Engineer: The target is the ribosomal protein L7Ae-like RNA K-turn-binding protein of Negativicoccus succinicivorans, or possibly one domain of it: MNLERALSLLGIAQRSGNVISGSDTLIKTLRNGDGELLIIAADCARNNREKLVHLAEREQIDYCFAATATELGDAIGKARRVAVLIMDRGLARAVRERLDE

The starting antibody Fv is: VH: DVQLQESGPSLVKPSQTLSLTCSVTGDSITSGGWSWIRKFPGNRLEYMGYVNRKDLAYYNPSLKSRISITRDTSKNQYYLDLNSVTTEDTATYYCANRNLDYWGQGTLVTVSA VL: DIVLTQSPATLSVTPGNSVSLSCRASQSVILVLHWYQQKSHESPRLLIKYANELVSGIPSRFRGRGRGTRFRLSINSVETEDFGMYFCQQKLYRRTTFGGGTKLEIK

A model of the two together, with the target as the first chain:
Amino acid sequence: MNLERALSLLGIAQRSGNVISGSDTLIKTLRNGDGELLIIAADCARNNREKLVHLAEREQIDYCFAATATELGDAIGKARRVAVLIMDRGLARAVRERLDE
Amino acid sequence: DVQLQESGPSLVKPSQTLSLTCSVTGDSITSGGWSWIRKFPGNRLEYMGYVNRKDLAYYNPSLKSRISITRDTSKNQYYLDLNSVTTEDTATYYCANRNLDYWGQGTLVTVSA
Amino acid sequence: DIVLTQSPATLSVTPGNSVSLSCRASQSVILVLHWYQQKSHESPRLLIKYANELVSGIPSRFRGRGRGTRFRLSINSVETEDFGMYFCQQKLYRRTTFGGGTKLEIK
Repeated sequence: MNLERALSLLGIAQRSGNVISGSDTLIKTLRNGDGELLIIAADCARNNREKLVHLAEREQIDYCFAATATELGDAIGKARRVAVLIMDRGLARAVRERLDE
Repeated sequence: DVQLQESGPSLVKPSQTLSLTCSVTGDSITSGGWSWIRKFPGNRLEYMGYVNRKDLAYYNPSLKSRISITRDTSKNQYYLDLNSVTTEDTATYYCANRNLDYWGQGTLVTVSA
Repeated sequence: DIVLTQSPATLSVTPGNSVSLSCRASQSVILVLHWYQQKSHESPRLLIKYANELVSGIPSRFRGRGRGTRFRLSINSVETEDFGMYFCQQKLYRRTTFGGGTKLEIK
């Protein structure tokens, strides 16, 4: 697992406009069935976690748990983020590859 | 409520392919991911892999290219194929959902000449 | 892979006493650590998810604690039905692993 490189790629994805991370916007995007990879912080609180997992499963969006909320926020230049959604297929694949290392 | 049931042979000869079926009732297998786990003699558990809702599989690297997990949504079933088995593959095999909160009863498979 | 080391391997206890089981991870799993019970001739049963969340229907005498690399499962006032194997399991991203287990047996 190469979390540091995965988070670096997440930062690149954010700067290219390929990451959704605000709670209301992320929920709306998931409900539309949009997104290539949902990364949920491994310290995400139960209520948020259950909502996000339910939506990802219902809308058939790939998801995983990785990093803390602080690490996710730092990677995209924002405050703590309990989840981030990668919108681009190629970037999602690259991030998955680093997490699988 | 979701129920899972393993079926397949209880005895397989070395070098053959072990093939098991998991039948799922109470939910559609298209709703999520589905896993195979095995328990060796001596109570060691090994996660083997899962197939996701897009028919993409993830496998434990320790099983390398010997393992295949597939599904048939029309039968609401998913399958384990483990190639080139040895006596080291003797274990109780379980199917389960991805989150491992619903498990089948398990089926013992013995690999013996 | 993330290695989960459970200790002790066997724990003998008189019903009514309390116990604590240990699970140590080789690298941080943050909170993505789950506890299972497996009694003889049964399938594993999920007790605690995400380190400290009690599963519906599980008695409140079970409690999970921990974060990062060190986790514990506590059972207050062990009952005879609690004897069996206990496994920890982690699922950070796709690499799911189990601990070696702790056998809880009557003293």

Where does it sit?

Analyst: It covers the target's strand from Tyr63 to Phe65, the loops around Asp43 and Gln60, and helix residues including Arg46, Arg49, Arg96 and Asp100. Numbering is sequential along each chain, and residues without VH or VL are the target's. All structures and outcomes here are model predictions, plausible but unverified by measurement.

Engineer: What about VL Lys49 to His with VL Glu53 to Gln? The framework lysine lies near Arg46 and Arg49, and the CDR-L2 glutamate forms salt bridges with both.

Analyst: Predicted affinity is lower. VL His49 has no steady contact, while VL Gln53 rests against Arg46 and hydrogen-bonds to Arg49. Losing the salt bridges probably costs more than removing the repulsion gains.

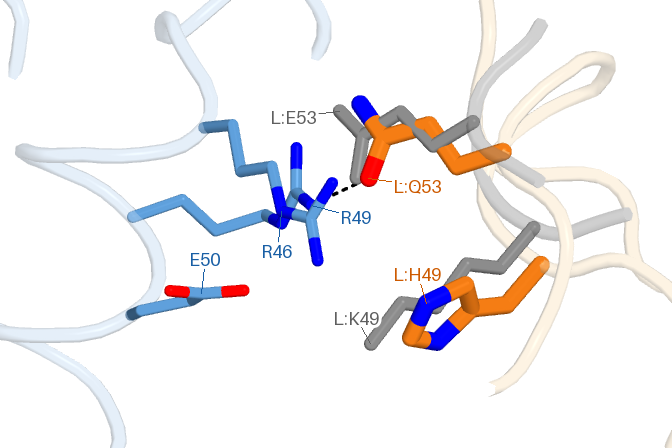
VL Glu53 to Gln and VL Lys49 to His near Arg46, Arg49 and Glu50, with old side chains gray, new ones orange and target residues blue. Dashes in these pictures mark polar contacts in a single prediction; the description keeps to bonds found in a majority of the models.

Engineer: Take VL Leu31 to Asn with VL Tyr93 to Leu. The leucine lies against Asp43. The tyrosine, in CDR-L3, touches Met1, Ala66 and Leu99, and its backbone hydrogen-bonds to that of Phe65.

Analyst: This is a much poorer predicted binder. The model finds no reliable placement, so neither mutation can be singled out.

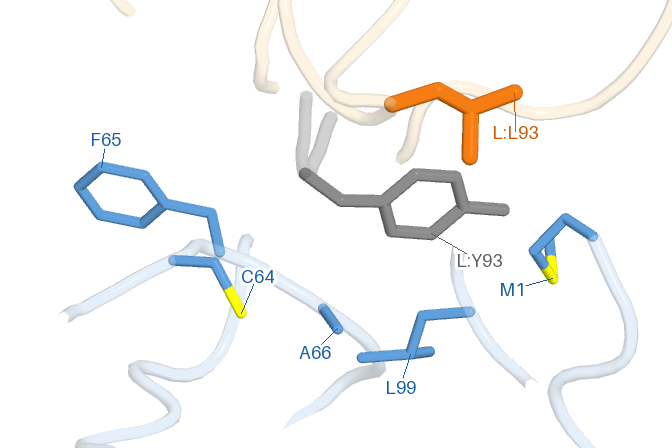
VL Tyr93 to Leu, laid onto the earlier design's pose, with Met1, Phe65, Ala66 and Leu99.

Engineer: And VL Tyr93 to Val, with VL Val29 to Ile, VH Ser31 to Asp and VH Arg53 to Ser? VL Val29 grazes Ala42, VH Ser31 grazes Glu57, and VH Arg53 leans on Gln60.

Analyst: Computed binding goes down. VH Ser53 still meets Gln60, VH Asp31 brushes it, and VL Ile29 has no lasting contact. VL Val93 keeps only Met1, losing the backbone bond to Phe65, and VL Val32 also leaves Phe65. That looser hold on the strand may explain the drop.

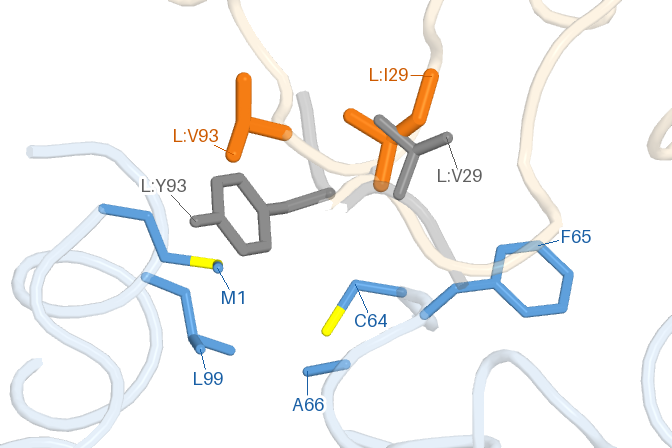
VL Tyr93 to Val and VL Val29 to Ile, with Met1, Phe65, Ala66 and Leu99.

Engineer: What if those lightly touching positions grow, with VH Ser31 to Lys and VL Val29 to Tyr?

Analyst: The pair is predicted to be very damaging, and no dependable pose emerges. Tyrosine might crowd CDR-L1, but there are no contacts to confirm that.

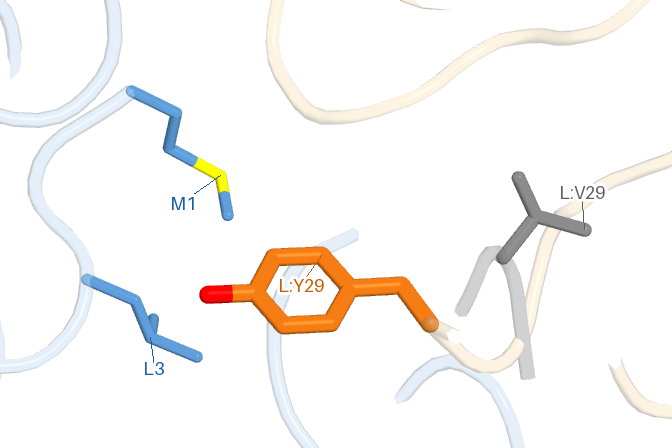
VL Val29 to Tyr, with Met1 and Leu3.

Engineer: In CDR-L3, consider VL Leu92 to Val and VL Arg94 to Met. The leucine sits on Phe65. The arginine pairs with Asp100 but also presses against Arg96.

Analyst: These are predicted to boost binding, and the mutant becomes the best design so far. VL Val92 only skims Phe65, while VL Met94 nestles among Cys64, Arg96, Leu99 and Asp100. VH Arg53 gains a hydrogen bond to the Gln60 backbone. A flexible, neutral side chain probably suits this partly hydrophobic spot and avoids repelling Arg96, though the valine may contribute.

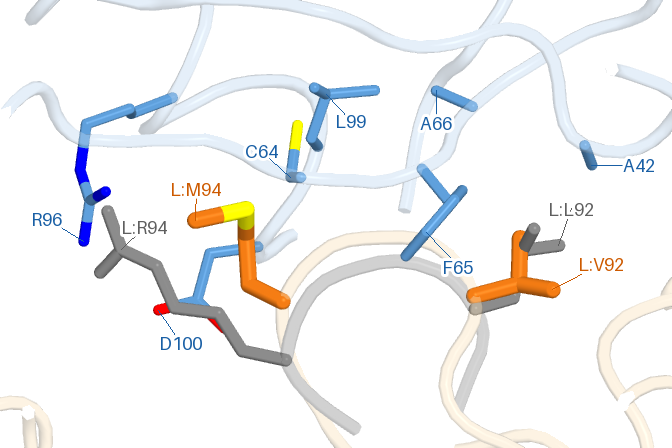
VL Arg94 to Met and VL Leu92 to Val, with Cys64, Phe65, Arg96, Leu99 and Asp100.

Engineer: On that background, what does VL Tyr93 to Gly do alone? It removes the ring that touches Met1, Ala66 and Leu99.

Analyst: Predicted affinity is higher, so the glycine is carried forward too. The backbone bond to Phe65 survives and VL Val92 now reaches Met1, although VH Arg53 loses its newly gained bond. The backbone seems to be what matters here, and glycine may let the loop settle more easily against the strand.

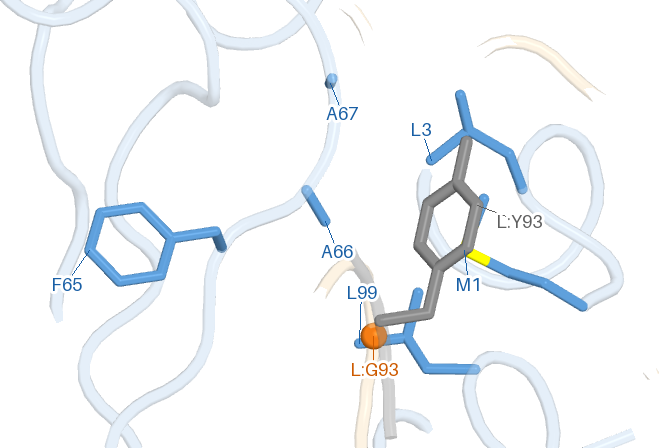
VL Tyr93 to Gly, with Met1, Phe65, Ala66 and Leu99.

Engineer: How about VH Ser31 to Ile, VH Tyr50 to Phe, VL Ile30 to Val and VL Glu53 to Ala? The serine brushes Glu57, Arg58 and Gln60, and the tyrosine hydrogen-bonds to Asp62. The isoleucine covers Ala42, Asp43, Ala67 and Thr68, and the glutamate touches Arg46 and pairs with Arg49.

Analyst: Computed binding goes down sharply. VH Ile31 settles against Glu57, but VH Phe50 and VL Ala53 lose their contacts, and VL Val30 no longer reaches Ala67. The lost polar bonds and thinner packing probably add up.

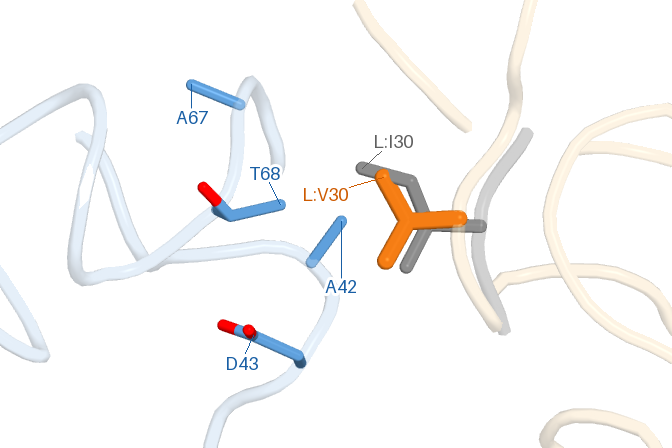
VL Ile30 to Val, with Ala42, Asp43, Ala67 and Thr68.

Engineer: What happens with VL Val29 to Leu and VL Tyr50 to Glu? The valine grazes Ala42, and the CDR-L2 tyrosine lies against Arg49 and Phe65.

Analyst: Predicted affinity is far lower, with no trustworthy pose. Glutamate could complement Arg49 but is a poor substitute for a ring against Phe65. That is only a guess, since the leucine arrives with it.

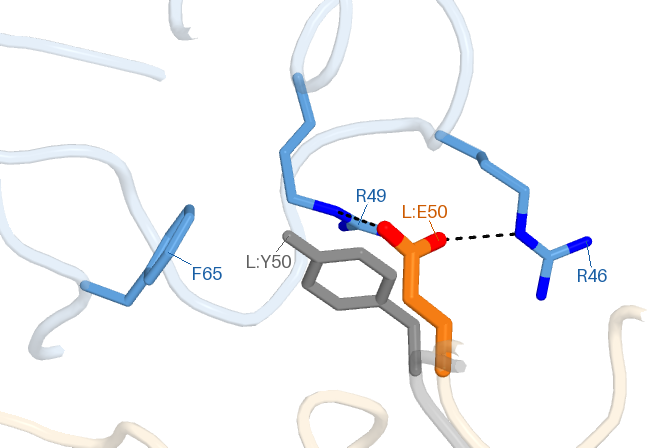
VL Tyr50 to Glu, with Arg46, Arg49 and Phe65.

Engineer: Suppose we take VL Gly93 to Tyr, with VH Ile29 to Leu, VH Arg53 to Gln and VH Tyr59 to Arg. The glycine bonds to Phe65, and the isoleucine has no steady contact. The arginine hydrogen-bonds to Glu59 and Gln60, and VH Tyr59 skims Asp100.

Analyst: The set is predicted to diminish binding greatly. VL Tyr93 keeps the backbone bond and touches Met1, Leu3, Ala66 and Leu99, while VL Val92 loses Met1. VH Gln53 meets Gln60 without the hydrogen bonds, and neither VH Leu29 nor VH Arg59 engages. Undoing the favorable glycine likely explains part of the fall.

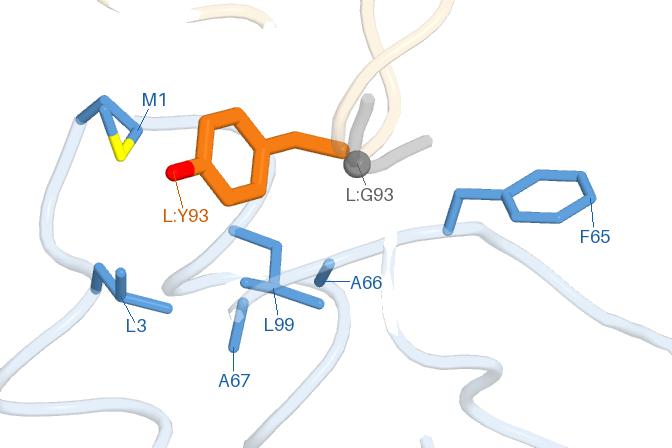
VL Gly93 to Tyr, with Met1, Leu3, Phe65, Ala66 and Leu99.

Engineer: And VH Asn99 to Gly with VL Ile30 to Phe? The CDR-H3 asparagine hydrogen-bonds to Glu57 and Tyr63, and the isoleucine spans Ala42, Asp43, Ala67 and Thr68.

Analyst: That makes a poorer predicted binder. VH Gly99 loses those bonds, and VL Phe30 retains only Ala42 and Thr68. A flat ring may fit this patch less well than isoleucine, though either mutation could be responsible.

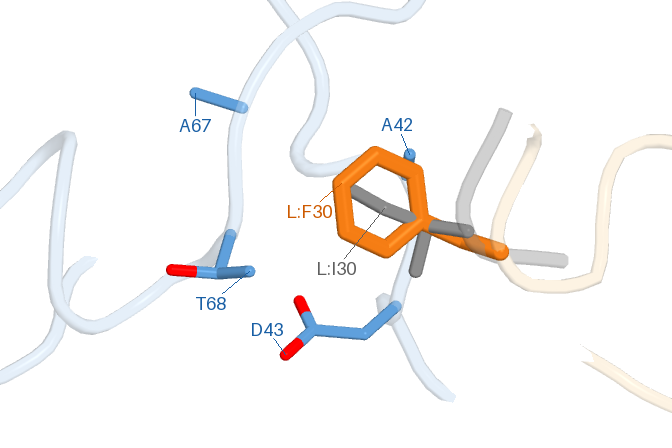
VL Ile30 to Phe, with Ala42, Asp43, Ala67 and Thr68.

Engineer: Now VH Tyr58 to Leu, VH Arg98 to Ile, VL Tyr50 to Glu and VL Arg95 to Ser. VH Tyr58 hydrogen-bonds to Arg96, and VH Arg98 pairs with Asp62 and bonds to the Tyr63 backbone. VL Tyr50 touches Arg49 and Phe65, and VL Arg95 pairs with Asp100.

Analyst: Together they are predicted to be severely damaging. VH Ile98 and VL Ser95 disengage, VH Leu58 shifts to Asp100, and VL Glu50 keeps Arg49 but loses Phe65. New hydrogen bonds from VH Asn52 and VH Arg53 apparently cannot make up for the lost salt bridges and aromatic packing.

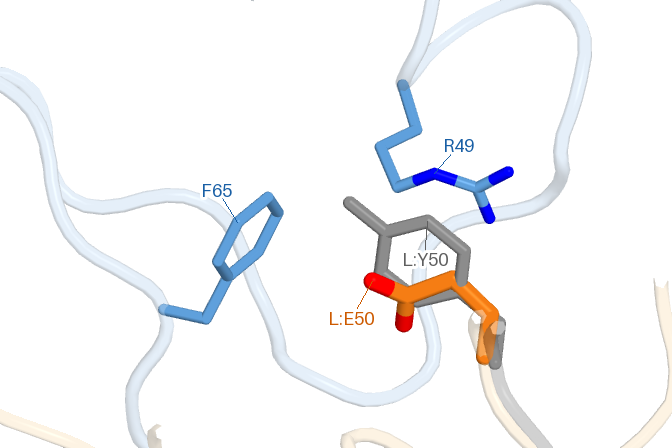
VL Tyr50 to Glu, with Arg49 and Phe65.

Engineer: What about VH Leu56 to Tyr by itself? This CDR-H2 leucine just brushes Arg96.

Analyst: It is predicted to be tolerated, with no real gain, and is not kept. The tyrosine lies against Asp62 and Arg96 and hydrogen-bonds to the latter, while VH Tyr58 gains a bond to Asp100. The contacts don't explain why that brings no benefit.

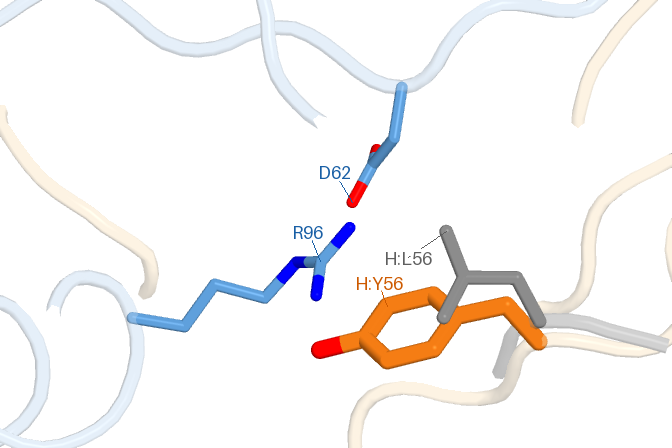
VH Leu56 to Tyr, with Asp62 and Arg96.

Engineer: Combine that mutation with VH Arg98 to Pro, VL Lys91 to Glu and VL Val92 to Leu. The arginine holds Asp62 and Tyr63, the lysine grazes Phe65, and the valine touches Met1.

Analyst: Computed binding goes down steeply, and the model cannot place the antibody with confidence. Proline is a plausible suspect, since it removes the arginine's bonds and constrains CDR-H3, but its effect is not isolated.

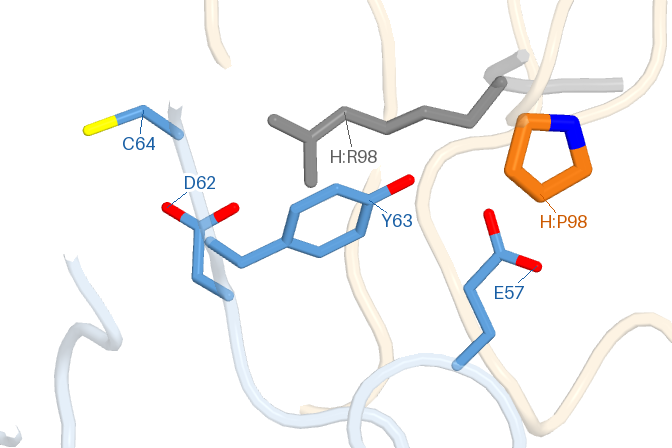
VH Arg98 to Pro, laid onto the earlier design's pose, with Glu57, Asp62, Tyr63 and Cys64.

Engineer: How do VH Ser31 to Asp and VH Asn99 to Asp fare? The serine skims Glu57, Arg58 and Gln60, and the asparagine bonds to Glu57 and Tyr63.

Analyst: Predicted affinity is about unchanged, so the best design so far stands. VH Asp31 has no steady contact, and VH Asp99 loses the bonds and sits near the like-charged Glu57. The contacts would suggest a penalty, so the asparagine's bonds may be worth little.

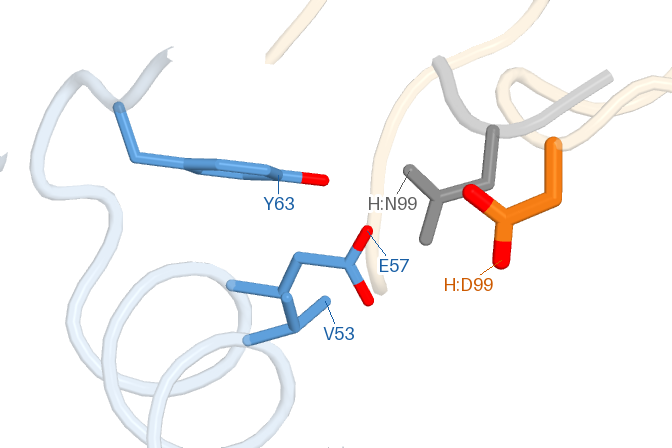
VH Asn99 to Asp, with Val53, Glu57 and Tyr63.

Engineer: Take VH Thr30 to Ser, VH Tyr50 to Leu, VH Arg53 to Tyr and VL Lys91 to Glu. The threonine's backbone bonds to Gln60, and the tyrosine bonds to Asp62. The arginine engages Glu59 and Gln60, and the lysine grazes Phe65.

Analyst: This is a better predicted binder and becomes the best design so far. VH Tyr53 lies along Gln60, Ile61 and Asp62, hydrogen-bonding to the backbones of the latter two. VH Ser30 keeps its bond, and VL Glu91 rests on Phe65. VH Leu50 lets go of Asp62, but VH Asn52 picks it up. Broader coverage of this loop is a likely reason, though no mutation can take sole credit.

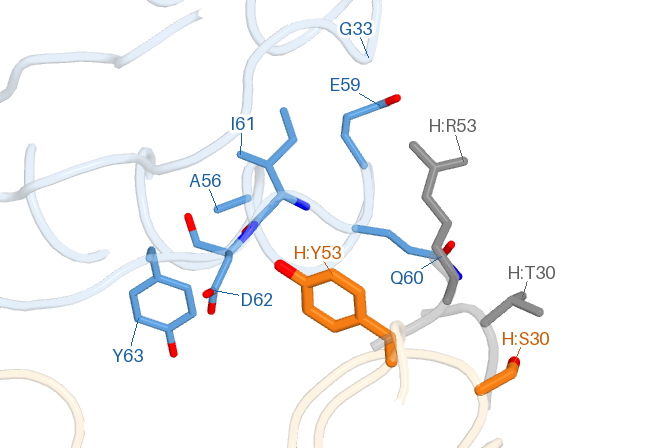
VH Arg53 to Tyr and VH Thr30 to Ser, with Glu59, Gln60, Ile61 and Asp62.

Engineer: Which design comes out on top?

Analyst: That one, a far better predicted binder than the start, with a confidently modelled interface. It carries VH Ser30, Leu50 and Tyr53, and VL Glu91, Val92, Gly93 and Met94: VH: DVQLQESGPSLVKPSQTLSLTCSVTGDSISSGGWSWIRKFPGNRLEYMGLVNYKDLAYYNPSLKSRISITRDTSKNQYYLDLNSVTTEDTATYYCANRNLDYWGQGTLVTVSA VL: DIVLTQSPATLSVTPGNSVSLSCRASQSVILVLHWYQQKSHESPRLLIKYANELVSGIPSRFRGRGRGTRFRLSINSVETEDFGMYFCQQEVGMRTTFGGGTKLEIK

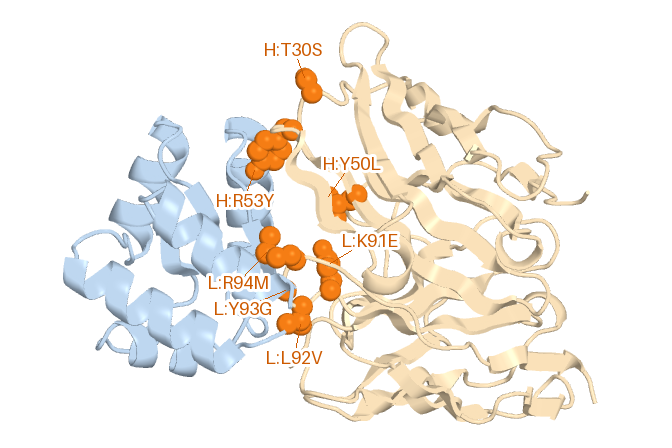
The whole final complex, with the target pale blue, the binder pale orange and side chains that differ from the start as orange spheres.

Engineer: So what does this target want from a binder?

Analyst: The predictions favor gripping its strand through backbone hydrogen bonds, from VL Gly93 to Phe65 and from VH Arg98 to Tyr63. Glycine over tyrosine at VL 93 is the only gain traced to a single mutation. The favored design also puts neutral VL Met94 among Cys64, Arg96 and Leu99, aromatic VL Tyr50 on Phe65, and branched VL Ile30 by Ala42 and Ala67. VH Tyr53 covers the Gln60 loop, while VH Asn52 and VH Tyr58 bond to Asp62. Opposite charges pair VL Glu53 with Arg49, VL Arg67 with Asp43, and VL Arg95 with Asp100.

Though mostly from combined mutations, the predictions argue against neutralizing VL Glu53, replacing VH Arg98, VL Tyr50 or VL Ile30, enlarging VL Val29, or placing a positive charge at VL 94 beside Arg96.